User: What surface does this nanobody cover on its target, the protein with UniProt accession Q9YBD5?

Target: MEGEGLLVRKIRSGVVIDHIPPGRAFTMLKALGLLPPRGYRWRIAVVINAESSKLGRKDILKIEGYKPRQRDLEVLGIIAPGATFNVIEDYKVVEKVKLKLPEESQGVLRCPNPTCITRKEREKAVSKMVLVSQDPPAYRCVYCGTTVMGDEIHDLISP

Starting nanobody: EVQLVESGGGVVQPGGSLRLSCAASGFTFSEYAMSWVRQAPGKGPEWVSSIYSSGGRTLYADSVKGRFTISRDNSKNTLYLQMNSLRPEDTALYYCAKDFYSWEAFDYSSQGTLVTVSS

Expert: It covers a patch of helices, loops and strand, including the target's acidic E152 and D155, basic K30, R110 and R119, and nonpolar P112, P114 and L156. All structures and outcomes here are computed predictions, not assay measurements. Numbering is sequential along each chain, with no antibody scheme.

User: How does S54Y/L59W compare with the parent, meaning the best design so far?

Expert: It is far less likely to bind, by the model. In the parent, S54 hydrogen-bonds to target E152 and L59 grazes target P112. The candidate cannot be placed reliably. One or both large aromatics may crowd the interface, so the parent stays.

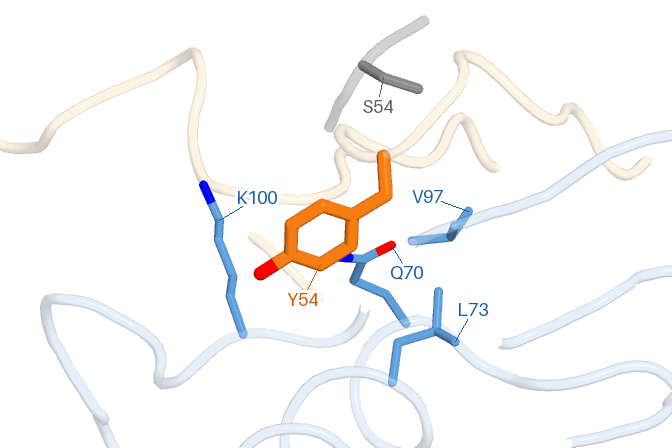
S54Y near target Q70, L73, V97 and K100, with the parent overlaid on the new pose (old side chain gray, new orange, target blue). The close-ups each come from a single predicted structure, whose polar contacts are dashed; the description keeps to bonds found in a majority of the models.

User: What about R57M/Y101I/E104W?

Expert: This comes out far behind in the prediction. The parent's R57 forms a salt bridge with target E152 and a hydrogen bond to the target's T147 backbone. Binder Y101 lies against target R110 and R119, bonding to the R110 backbone, while binder E104 pairs with R119. Hydrophobic replacements cannot reproduce this polar network, which may explain why no dependable pose emerges.

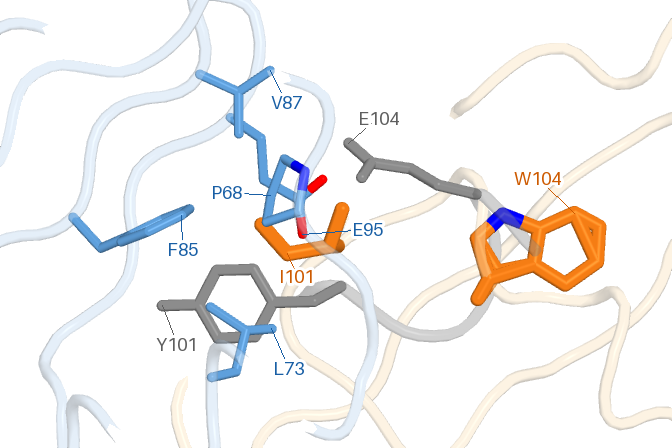
Y101I/E104W near target P68, L73, F85, V87 and E95, with the parent overlaid on the new pose.

User: And T28W/A105K/D107S/Y108R?

Expert: The calculation favors it, and it becomes the parent. Where T28 has no lasting contact, W28 rests against target F26 and L35. Binder K105 newly brushes target E121, while positions 107 and 108 stay off the target. Covering nonpolar surface with an indole ring plausibly helps, though the four mutations are not separated.

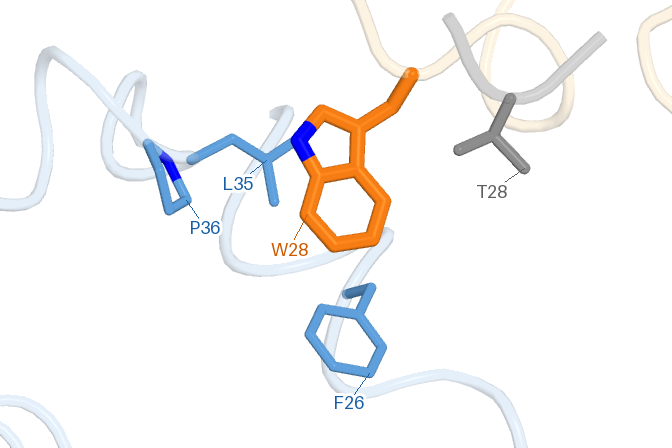
T28W beside target F26, L35 and P36.

User: What does K98A/F106H/S107D do?

Expert: It is expected to be a weaker binder. None of these positions holds the target before or after, so the effect seems indirect. Binder D99 gains a salt bridge to target R110, but binder E31, Y52 and F100 lose their packing against target T27, V148 and D155, respectively.

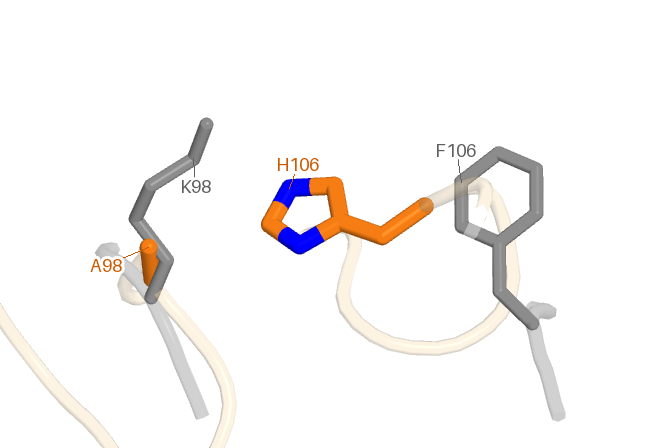
K98A/F106H, with no target residue close enough to draw.

User: How does G26E fare?

Expert: It comes out about level in the prediction and is not kept. Neither residue engages the target. Binder W28 and Y101 gain hydrogen bonds to the target backbone at P36 and L156, perhaps offset by binder K105 approaching the similarly positive target R110.

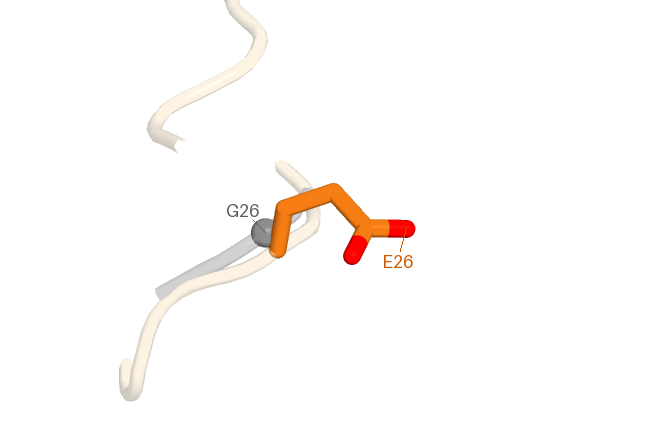
G26E, with no target residue in range.

User: And F106T/S107D?

Expert: The calculation has no real preference, so the parent stands. Neither position makes a persistent target contact in either design.

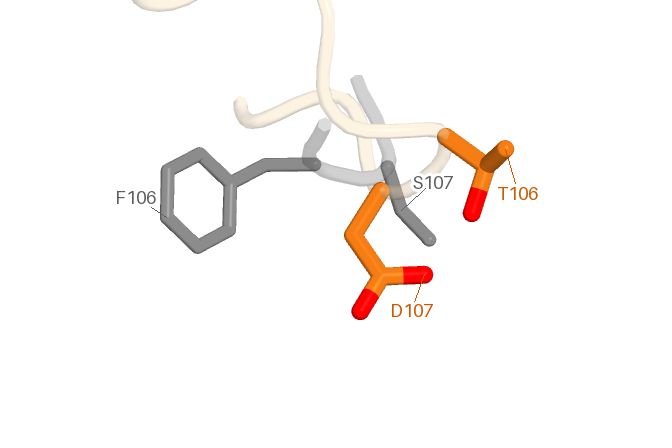
F106T/S107D, with no target residue nearby.

User: What happens with W28H/K105H?

Expert: The candidate is inferior by the score. W28 reaches both target F26 and L35, whereas H28 reaches only L35. Binder position 105 skims target E121 either way. The smaller, more polar ring probably covers the hydrophobic patch less well, although K105H may contribute.

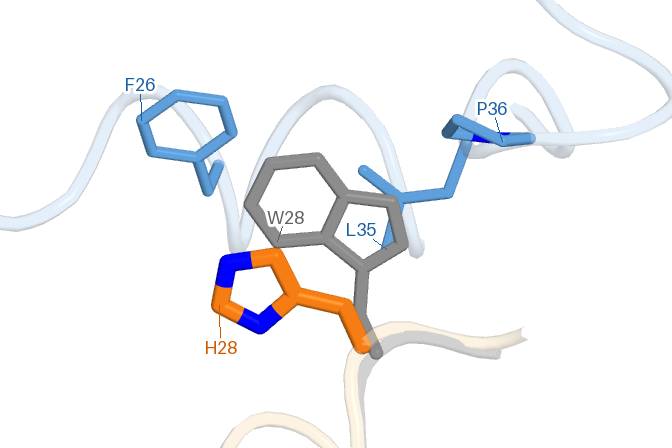
W28H beside target F26, L35 and P36.

User: What about S54N/F106H?

Expert: It comes out slightly ahead in the prediction, and both mutations carry forward. Binder S54 already lacks its starting hydrogen bond in this parent, and neither position engages the target before or after. Binder Y52 loses its packing against target V148, so the contacts do not explain the small gain.

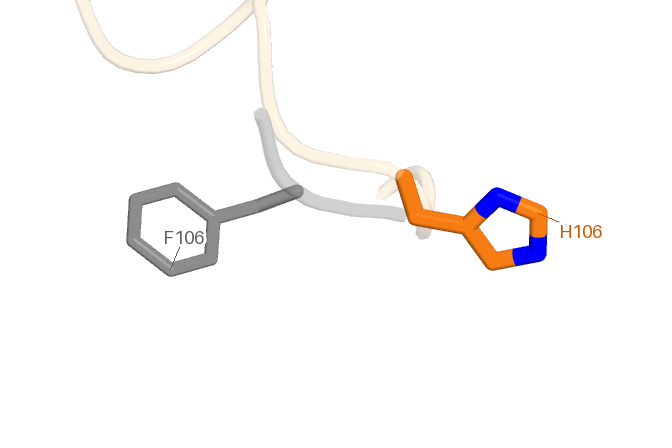
F106H, with the parent overlaid on the new pose and no target residue nearby.

User: How does N54S/S102N/S107D compare?

Expert: It is disfavored by the calculation. Of three previously unengaged positions, only binder 102 now meets the target, lightly, at R119. Binder F100 loses its packing on target P112 and its backbone bond to R119, and binder Y101 loses its bond to the target's R110 backbone. New links, from binder D99 to R110 and from binder Y101 and W103 to R119, apparently fail to compensate for a rearranged loop.

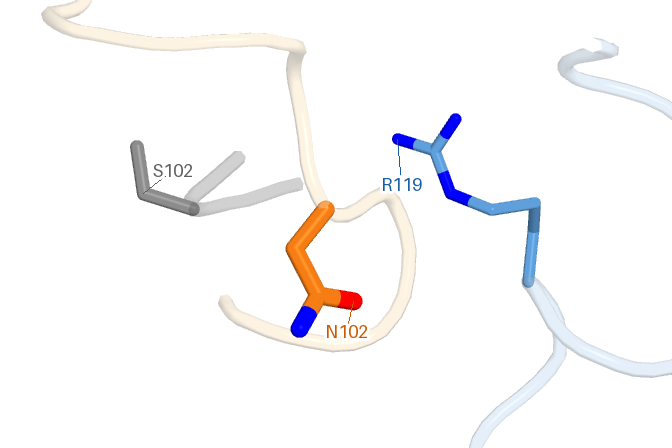
S102N beside target R119.

User: And G55S/L59M?

Expert: This is expected to be a stronger binder and becomes the parent. G55 offers no contact, but S55 sits against target E152 and hydrogen-bonds to it, while binder R57 gives up its packing there. M59 settles onto target P112, which leucine only grazes. A small hydroxyl suits a carboxylate and flexible methionine suits a proline ring, so either mutation could be responsible.

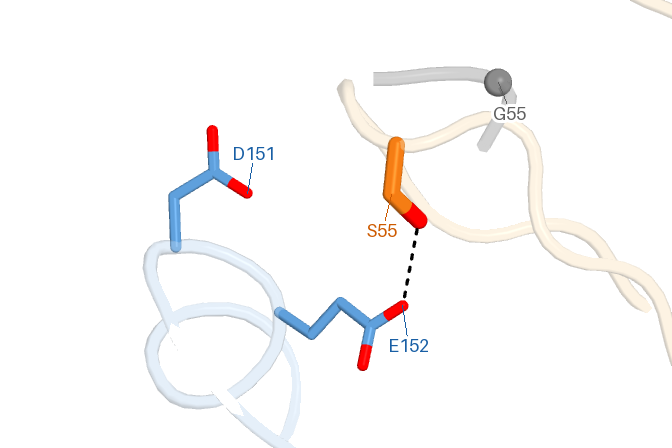
G55S beside target D151 and E152, with the parent overlaid on the new pose.

User: What does N54S/S107D do?

Expert: It is about as likely to bind as the parent, by the model, and is set aside. Binder N54 brushes target D151, and S54 adds only faint contact with target E152 and D155. Binder position 107 stays unengaged. This casts suspicion on S102N in the earlier triple mutation, although the parent differs.

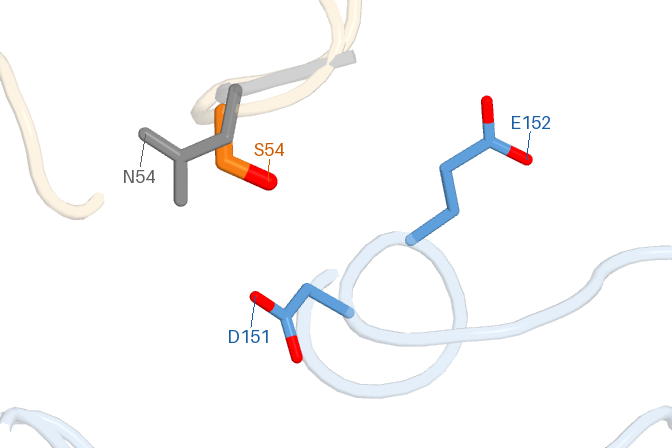
N54S beside target D151 and E152.

User: And N54T/S107D?

Expert: The prediction is roughly a tie, leaving the parent in place. Binder position 54 trades a glancing contact with target D151 for one with D155, and binder 107 still holds nothing. Small polar residues seem interchangeable at 54.

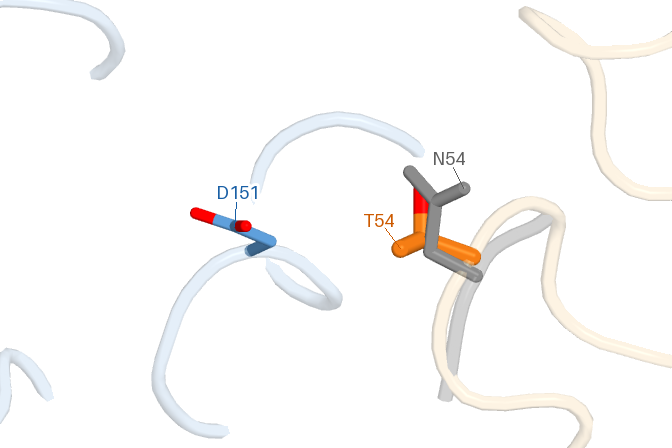
N54T beside target D151.

User: What about S107D alone?

Expert: It is neither superior nor inferior by the score and is not adopted. Neither serine nor aspartate engages the target, and binder N54 settles against target D151 without evident benefit.

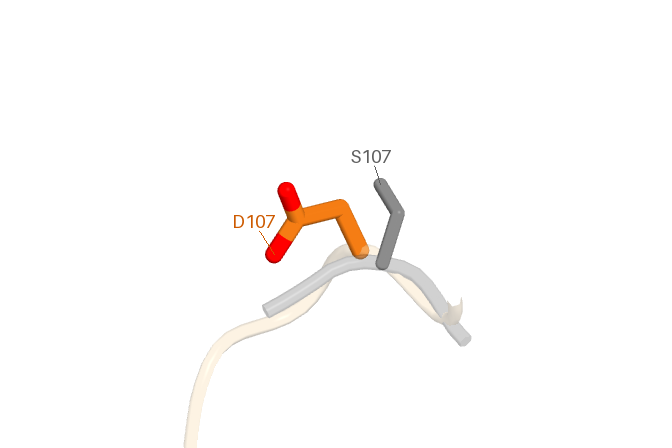
S107D, with no target residue in range.

User: How does F27Y/N54S/S107D fare?

Expert: Its expected binding is about the same, so the parent remains. Binder positions 27 and 107 lack stable contacts before and after, while 54 goes from skimming target D151 to also skimming E152 and D155.

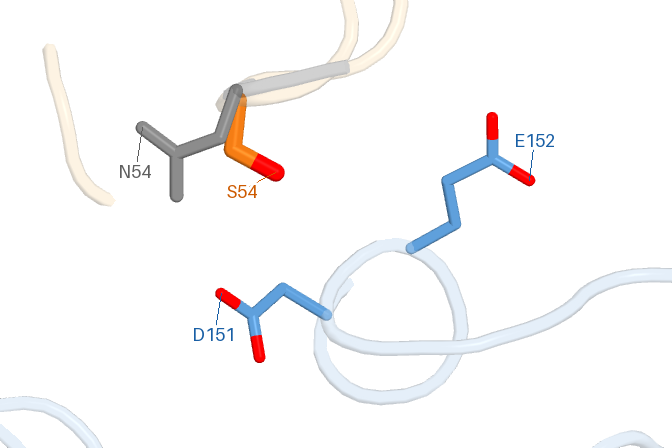
N54S near target D151 and E152.

User: And S107D/R108W?

Expert: The calculation rates it about even, and the parent is kept. Neither position has a lasting hold on the target in either design, which may be why such changes in charge and shape are tolerated.

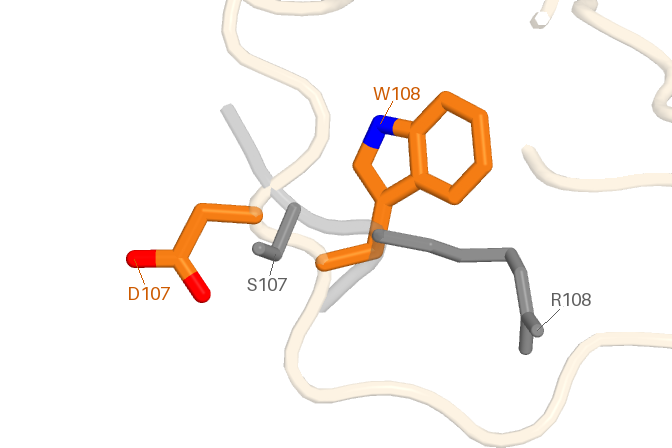
S107D/R108W, with no target residue nearby.

User: Which design is best overall?

Expert: The one carrying T28W/S54N/G55S/L59M/A105K/F106H/D107S/Y108R. It comes out far ahead of the start in the prediction, with a confidently modelled interface.

Its sequence: EVQLVESGGGVVQPGGSLRLSCAASGFWFSEYAMSWVRQAPGKGPEWVSSIYSNSGRTMYADSVKGRFTISRDNSKNTLYLQMNSLRPEDTALYYCAKDFYSWEKHSRSSQGTLVTVSS

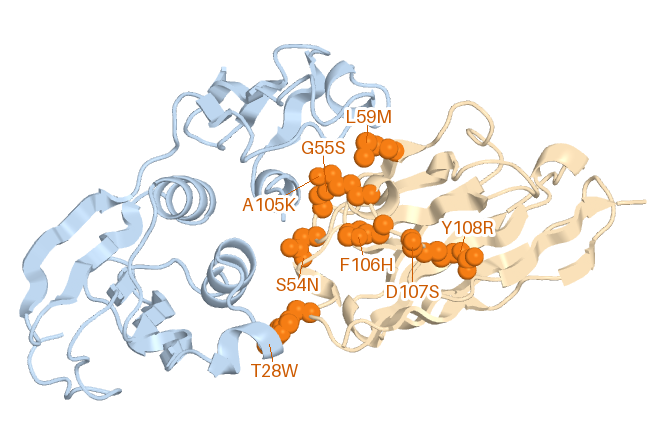
The whole final complex, with the target pale blue, the binder pale orange and side chains that differ from the start as orange spheres.

User: What does this target want from a binder?

Expert: The predictions favor polar partners for its charged residues and hydrophobic cover beside them. Target E152 and D155 take small hydroxyls at binder 53 and 55, an aromatic at 52 and arginine at 57. Target R110 and R119 take binder Y101 and the acidic E104, while binder F100 spans target P112, D155 and L156. Binder E31 and Y32 meet target K30.

For the nonpolar spots, the favored design puts tryptophan at 28 over target F26 and L35, methionine at 59 on target P112 and tryptophan at 47 on target P114. Binder positions 26, 27 and 106 to 108 appear more forgiving.

The predictions disfavor candidates that put bulky aromatics at binder 54 and 59, replace binder R57, Y101 and E104 with hydrophobics, or shrink W28. They also disfavor those carrying K98A or S102N, in which F100 loses contacts. Each warning comes from combined mutations, so blame on any single one remains an inference.